Editing a minibinder against a protein-tyrosine-phosphatase

The target is a protein-tyrosine-phosphatase with this sequence: MTEATGTRSLIFVCTGNICRSPLAKVYADQALQQAGMASQFVTDSVGTHAYHQGQAADPRSVQVAQEFQLDLRPHAARRIQPADFQAEFLLVMDHYNLQNLRRMAPPERLGRVKLLMAFAGQPKLEVPDPYTGALDDFRFSFDLIRQGIDGLIKSLQRLHNAGAFD

The starting binder has this sequence: SRKKLTKNLLNSYLINFVVQYEFGSPDYDKMLKLFLKKYPELKEAFEASASFMIEGLKTGDDKLLKEFFEIMMEQYRKVS

Backbone model:
Amino acid sequence: MTEATGTRSLIFVCTGNICRSPLAKVYADQALQQAGMASQFVTDSVGTHAYHQGQAADPRSVQVAQEFQLDLRPHAARRIQPADFQAEFLLVMDHYNLQNLRRMAPPERLGRVKLLMAFAGQPKLEVPDPYTGALDDFRFSFDLIRQGIDGLIKSLQRLHNAGAFD
Amino acid sequence: SRKKLTKNLLNSYLINFVVQYEFGSPDYDKMLKLFLKKYPELKEAFEASASFMIEGLKTGDDKLLKEFFEIMMEQYRKVS
Repeated sequence: MTEATGTRSLIFVCTGNICRSPLAKVYADQALQQAGMASQFVTDSVGTHAYHQGQAADPRSVQVAQEFQLDLRPHAARRIQPADFQAEFLLVMDHYNLQNLRRMAPPERLGRVKLLMAFAGQPKLEVPDPYTGALDDFRFSFDLIRQGIDGLIKSLQRLHNAGAFD
Repeated sequence: SRKKLTKNLLNSYLINFVVQYEFGSPDYDKMLKLFLKKYPELKEAFEASASFMIEGLKTGDDKLLKEFFEIMMEQYRKVS
């Protein structure tokens, strides 16, 4: 069914799947809808580790999302699984996430694991882990996340205009 | 034992190559080599059309990028 419909997944990845990647997932959903590409892409988020398996998003991420009218309350953390490497792109927050995923990925899928900020033209920039910080550190990381996702959507829009999803 | 190439799978490879090239991914050459080894019947079409991808990305001309996809899809239809 998925093969016939052409729906593709975008998976956002951080370490614990409670602070950064849940924010990325819900922002990307809204951005895809606003760009008219919600029928071509689904989003999800995962962690490289199972430290928080089944847990809700960090309350500070929930608050930051709410400031942008985004709802993180349905989120439940999960660790990446082998099937997740079938995603169109796996978008990681930092080099620790990148190294973890590159060790796990099938060789033919390595090119699909990308630092999120590469899409903002900042190929080495990381989205900092705000876990030990204050609410403003969460806002800082989310600002970077939004820039990376806006760049991703722009690239996907170009591909859409070129007929890549026809 | 190679995976059967579908229209959707081909487009997924092509999207990835465009994105990897656009952002200077260190994985581009390796992934392209693996792809062309797995689907050698597409090699000539890729080589004939890669300049459209490159020029389209440099100039922002979506028509050139579209030409790249169309040439690759035309070859896919001939060999599938």

All structures and binding effects described here come from computation, and experiments might not bear them out.

In the binder's first helix, Asn8 only grazes target Glu3, Gly6 and Arg8. What does the replacement Asn8Lys do?

Result: The predicted effect is positive, and this design becomes the running best. Lys8 hydrogen-bonds to the backbone of target Thr7 and lies against target Arg8, which binder Ile15 now also meets. Lysine's longer reach probably helps, despite the positive charge it shares with arginine.

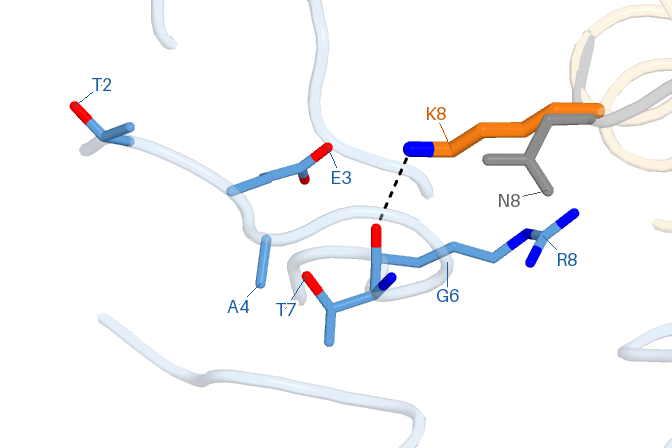
Asn8Lys is shown with the old side chain in gray, the new one in orange and target residues, including Thr7 and Arg8, in blue. These views use one predicted model apiece and draw its polar contacts as dashes; a bond that most other predictions lack is treated as absent in the text.

Its neighbor, binder Leu9, has no lasting contact with the target. Does Leu9Thr matter?

Result: The prediction is essentially unchanged, so Leu9 stays. Threonine does not engage the target either, which may explain the tolerance.

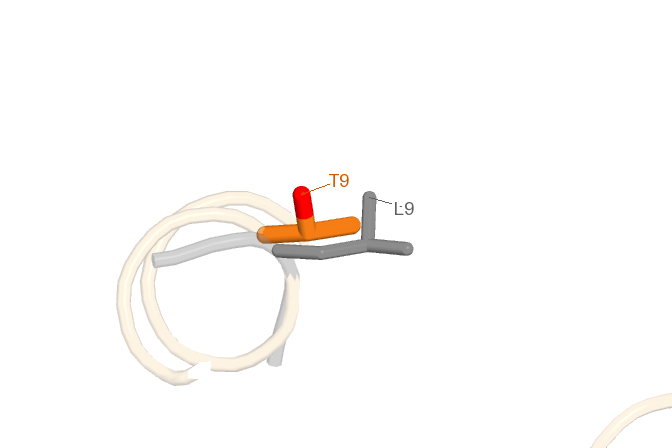
Leu9Thr is shown with no target residue near enough to draw.

Binder Tyr13, also in the first helix, brushes target Arg112. What happens when Tyr13Phe removes its hydroxyl group?

Result: The variant comes out level in the prediction and is not kept. Phe13 makes the same faint contact, and binder Gln20 gains a hydrogen bond to the backbone of target Gly111. Binder Lys8 and Ser12 lose their bonds to target Thr7 and Glu88, respectively, and binder Ile15 leaves target Arg8. These shifts may offset each other or simply matter little.

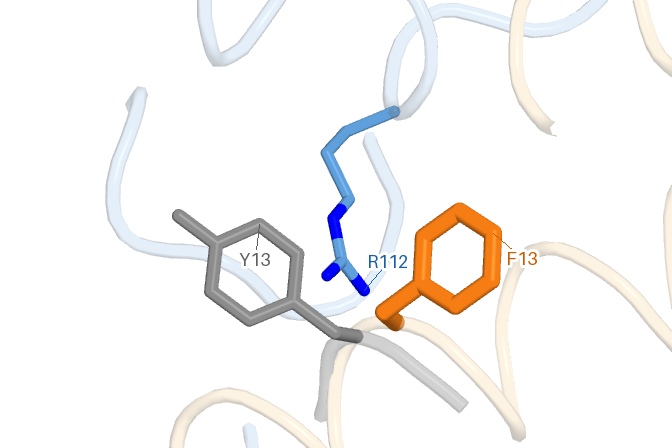
Tyr13Phe is shown beside target Arg112.

What if Tyr13Met instead trades that ring near target Arg112 for a flexible chain?

Result: The predicted effect is negative, and Tyr13 remains. Met13 still skims the arginine, but binder Lys8 loses its bond to target Thr7, and binder Glu22 its salt bridge to target Arg158. Since phenylalanine is tolerated, an aromatic ring here may help support the binder's shape.

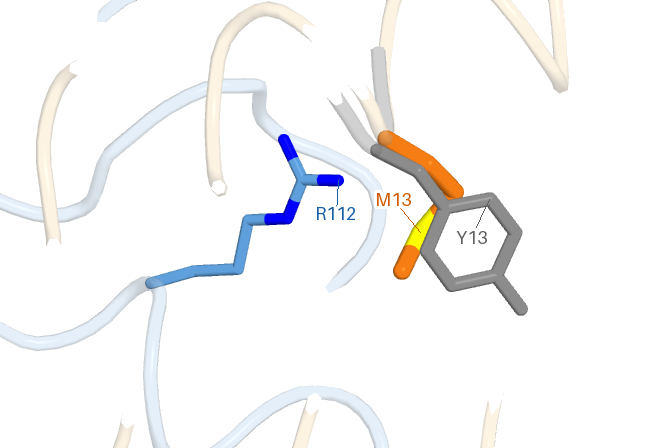
Tyr13Met is shown beside target Arg112.

In the second helix, binder Asp27 forms a salt bridge with target Arg102. How does the charge reversal Asp27Lys fare?

Result: It comes out behind the running best in the prediction and is dropped. Lys27 puts a positive charge near the same arginine, probably turning attraction into repulsion.

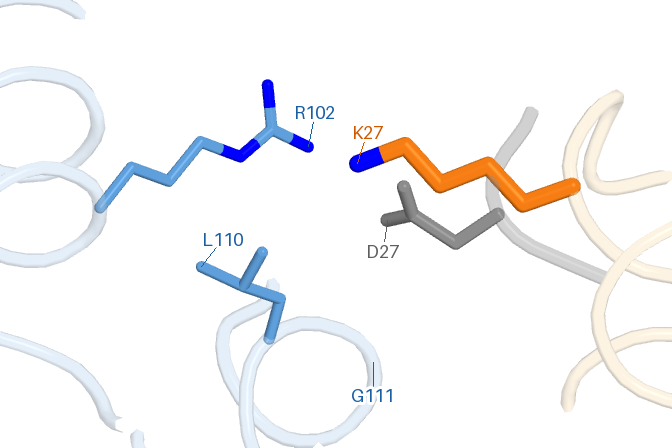
Asp27Lys is shown with target Arg102, Leu110 and Gly111.

In the first helix, binder Lys7 hydrogen-bonds to the backbone of target Asp166, binder Ser12 bonds to target Glu88 and Arg112, and binder Asn16 rests on that arginine. What comes of combining Lys7Asn, Ser12Thr and Asn16His?

Result: The predicted effect is strongly negative, and none is kept. The binder can no longer be placed reliably on the target, so its new contacts are unknown. Disrupted hydrogen bonding is a plausible cause, but this step cannot single out a replacement.

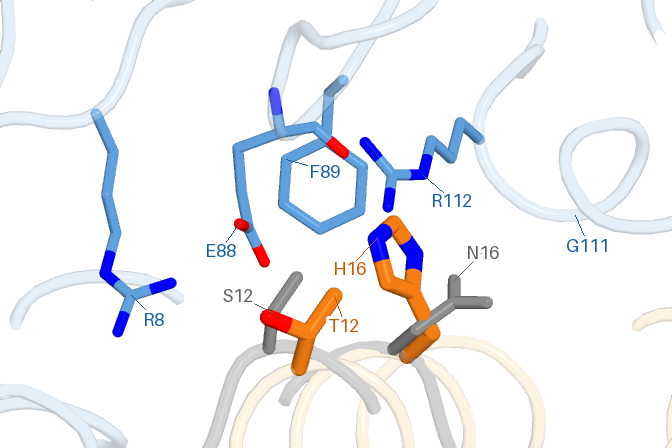
Asn16His and Ser12Thr are shown with target Glu88, Phe89 and Arg112.

Binder Met31, in the second helix, lies against target Glu108. What does Met31Gln, with a polar side chain of similar length, bring?

Result: The design comes out ahead in the prediction, and Gln31 joins the running best. It keeps that contact and adds a hydrogen bond to the backbone of target Pro107, while binder Val19 loses touch with target Lys114. An amide can donate a hydrogen bond where methionine's side chain cannot, which likely explains the gain.

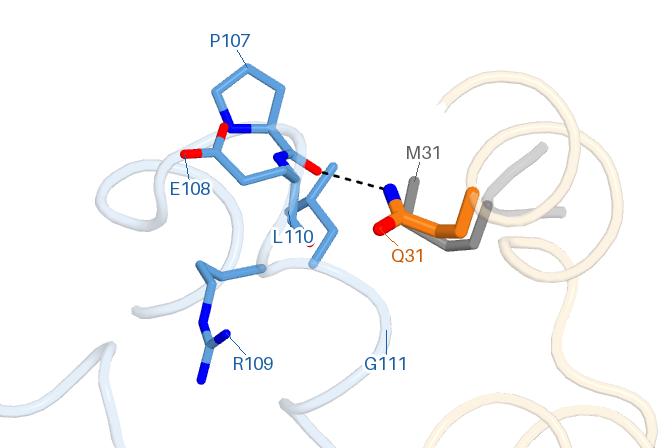
Met31Gln is shown with target residues Pro107 through Gly111.

Binder Lys3 sits in a loop, just within reach of target Gln86. Does Lys3Arg, which preserves the charge, make a difference?

Result: The prediction hardly moves, and Lys3 stays. Arg3 finds no stable partner, and binder Ile15 slips off target Arg8. This loop position seems to contribute little.

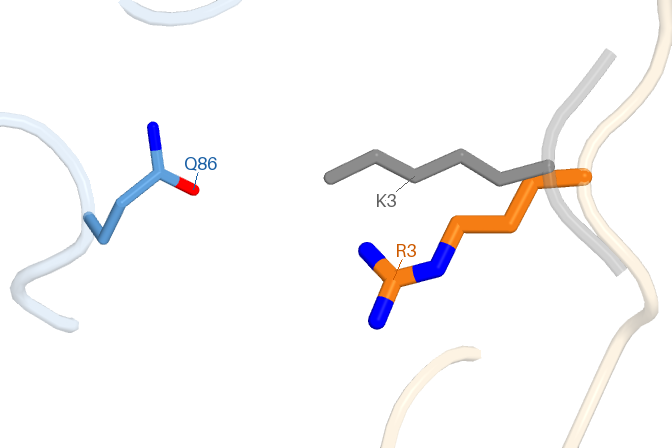
Lys3Arg is shown near target Gln86.

Back in the first helix, binder Asn16 leans on target Arg112. What happens when Asn16Gln lengthens it by one carbon?

Result: The predicted effect is positive, and Gln16 is carried forward. It hydrogen-bonds to the backbone and side chain of target Glu88 and nestles against target Phe89 and Arg112. Binder Val19 regains target Lys114, although the backbone of binder Ser12 loses its bond to target Arg112. The extra length apparently brings the amide within range of new partners.

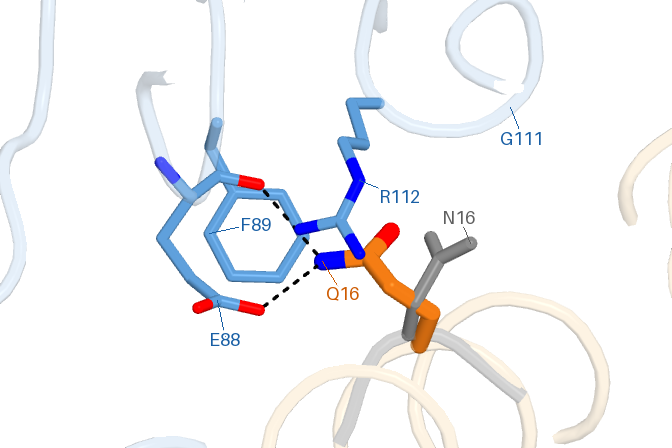
Asn16Gln is shown with target Glu88, Phe89 and Arg112.

In the first helix, binder Gln20 touches target Gly111, and binder Phe23 currently lies on target Phe119 and Ser155. Binder Lys30, in the second, has no regular partner. How do Gln20Met, Phe23Gln and Lys30Tyr fare together?

Result: They come out ahead in the prediction, and all enter the running best. Gln23 rests on target Ala118, while Met20 only skims target Gly111 and Lys114, and Tyr30 target Pro107. Binder Ile15 and Leu34 gain contact with target Glu88 and Glu108, respectively, and binder Asp27 leaves target Leu110. These contacts do not clearly explain the gain, and no single replacement can take the credit.

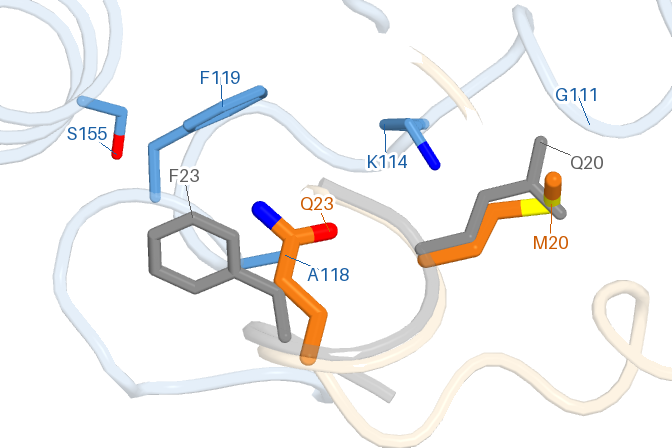
Phe23Gln and Gln20Met are shown with target Gly111, Lys114, Ala118, Phe119 and Ser155.

Binder Ser49, in the third helix, makes no sustained contact with the target. What does Ser49Ala change?

Result: The predicted effect is neutral, so Ser49 stays. Alanine generally favors helices, but it adds no target contact here.

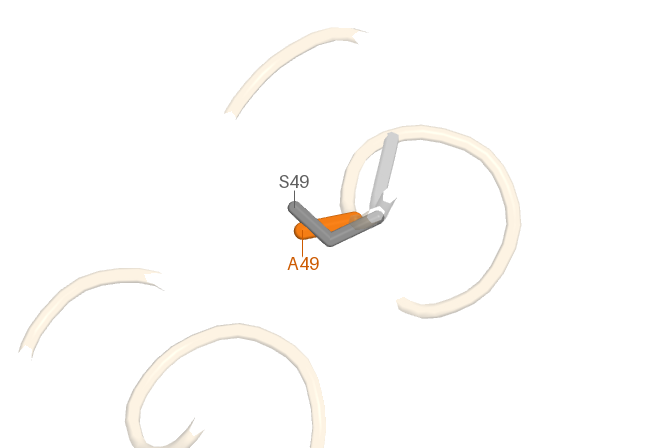
Ser49Ala is shown with no target residue in drawing range.

Binder Gln16 bonds to target Glu88, binder Glu22 in the same helix pairs with target Arg158, and binder Leu34 in the second helix touches target Glu108. What follows from Gln16Arg, Glu22Gly and Leu34Tyr?

Result: This step comes out far behind in the prediction and is discarded. Arg16 trades its hydrogen bonds with target Glu88 for a salt bridge, but sits near positively charged target Arg112. Gly22 loses its partner, while Tyr34 retains its own. Among other shifts, binder Ser12 bonds to target Arg8 in place of Arg112, and binder Lys3 approaches target Arg109. Charge repulsion and a helix loosened by glycine could both contribute.

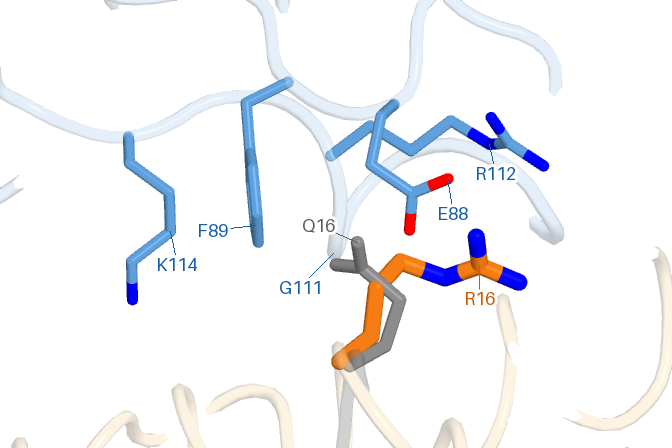
Gln16Arg is shown with target Glu88, Phe89, Arg112 and Lys114.

From the first helix, binder Ile15 fits against a largely hydrophobic patch of target Phe89, Leu159, Ala164 and Phe165, along with Glu88. How does the isomer swap Ile15Leu compare?

Result: The two are about even in the prediction, and Ile15 is retained. Leucine touches the same residues, suggesting that the patch accepts either branching pattern.

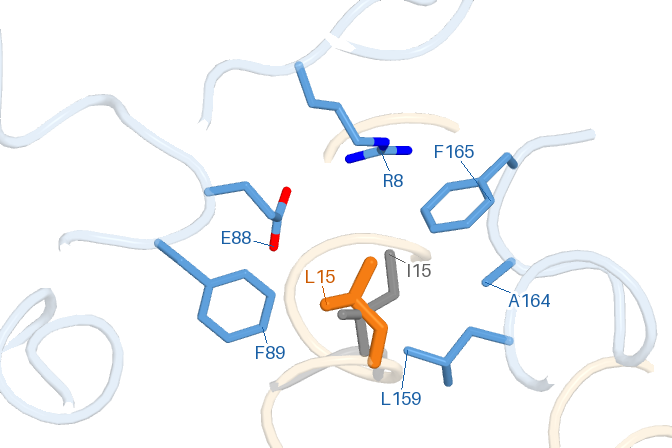
Ile15Leu is shown with target Phe89, Leu159, Ala164 and Phe165.

Binder Gln31 bonds to the backbone of target Pro107. In the fourth helix, binder Asp62 forms a salt bridge with target Arg158, and binder Lys66 lies against target Ala162. What is the effect of Gln31Ala, Asp62Ala and Lys66Gln?

Result: The predicted effect is negative, and the running best stands. Gln66 still meets target Ala162, but neither alanine holds a target contact. The lost polar interactions are the likely cost, though their shares cannot be separated.

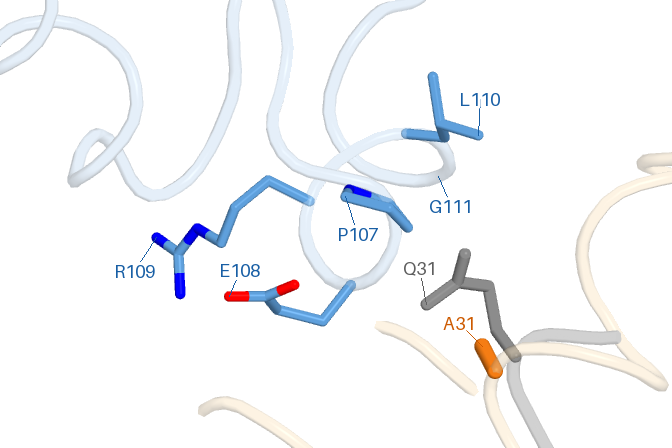
Gln31Ala is shown with target residues Pro107 through Gly111.

Binder Thr59, in the third helix, lacks a consistent target partner. Does the longer, charged side chain of Thr59Lys alter anything?

Result: There is no appreciable predicted change, and Thr59 remains. Lysine also fails to engage the target, presumably because the position lies outside the interface.

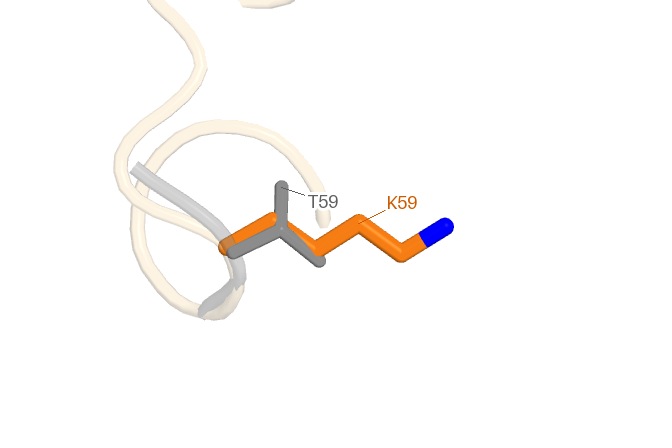
Thr59Lys is shown with no target residue close enough to include.

Along the first helix, binder Tyr13 grazes target Arg112, binder Ile15 occupies the hydrophobic patch, and binder Gln23 touches target Ala118. Where do Tyr13Arg, Ile15Met and Gln23Glu lead?

Result: In the prediction they come out behind, and none is adopted. Arg13 bonds to the backbone of target Glu108 but lies near the like charge of target Arg112. Met15 loses target Phe89 and Ala164, while Glu23 forms a salt bridge with target Lys114. Repulsion, poorer packing or loss of the ring at binder position 13 may outweigh the new bonds.

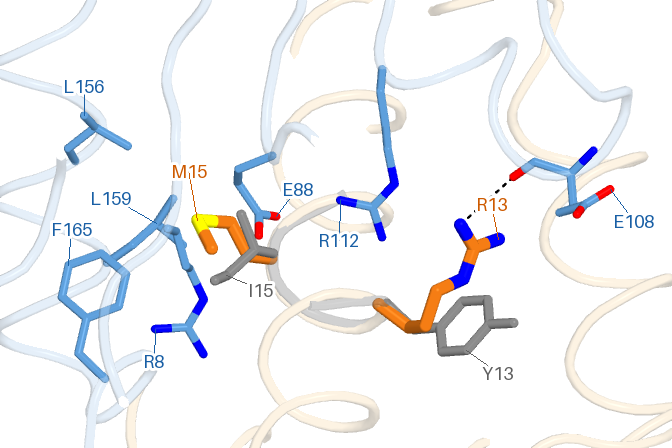
Ile15Met and Tyr13Arg are shown with target Glu88, Glu108, Arg112, Leu159 and Phe165.

Binder Glu22 makes its salt bridge to target Arg158 from the first helix. What happens with Glu22Tyr alone?

Result: The predicted effect is roughly neutral, and Glu22 stays. Tyrosine only brushes the arginine, so this salt bridge appears dispensable. Its loss alone is therefore unlikely to explain the earlier setbacks in which it broke.

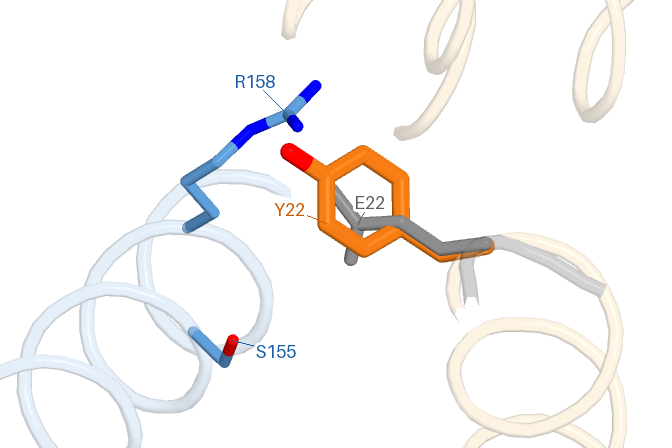
Glu22Tyr is shown with target Ser155 and Arg158.

Binder Leu57, in the third helix, makes glancing contact with target Arg158. How does the bulkier Leu57Tyr fare?

Result: It comes out level in the prediction and is not kept. Tyr57 has no persistent target contact, suggesting that leucine's light touch adds little.

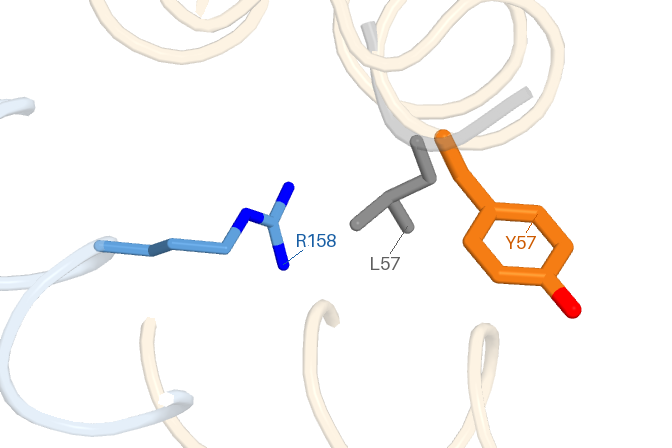
Leu57Tyr is shown near target Arg158.

The overall best design carries Asn8Lys, Asn16Gln, Gln20Met, Phe23Gln, Lys30Tyr and Met31Gln. It comes out far ahead of the starting binder in the prediction, with a confidently modelled interface.

Its sequence is: SRKKLTKKLLNSYLIQFVVMYEQGSPDYDYQLKLFLKKYPELKEAFEASASFMIEGLKTGDDKLLKEFFEIMMEQYRKVS

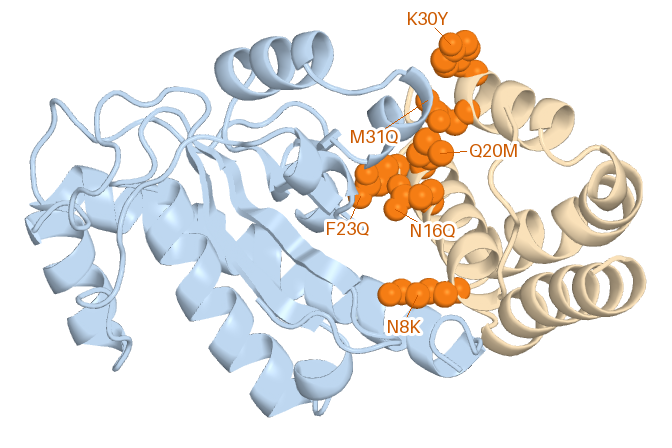
The whole complex is shown with the target in pale blue, the binder in pale orange and the side chains that differ from the start as orange spheres.

Against this target, the predictions favor a hydrophobic center bordered by polar side chains long enough to reach the target's backbone. The center uses isoleucine or leucine at binder position 15, with binder Val18, Val19 and Phe69, to cover the surface around target Phe89 and Leu159. At the border, binder Lys8, Gln16 and Gln31 each improve the prediction individually, bonding to the backbone of target Thr7, Glu88 and Pro107, respectively.

The predictions also favor an acidic residue at binder position 27, facing target Arg102, and an aromatic ring at binder position 13. Binder Ser12 and Asp62 make polar contacts that seem worth keeping, though they are tested only in groups, as are binder Met20, Gln23 and Tyr30. Binder positions 3, 9, 49, 57 and 59 are indifferent to the replacements tried. The clearest things to avoid are a positive charge beside target Arg102 and methionine in place of binder Tyr13. Less certainly, the combined steps argue against arginine near target Arg112, glycine within the first helix, and trimming polar contacts back to alanine.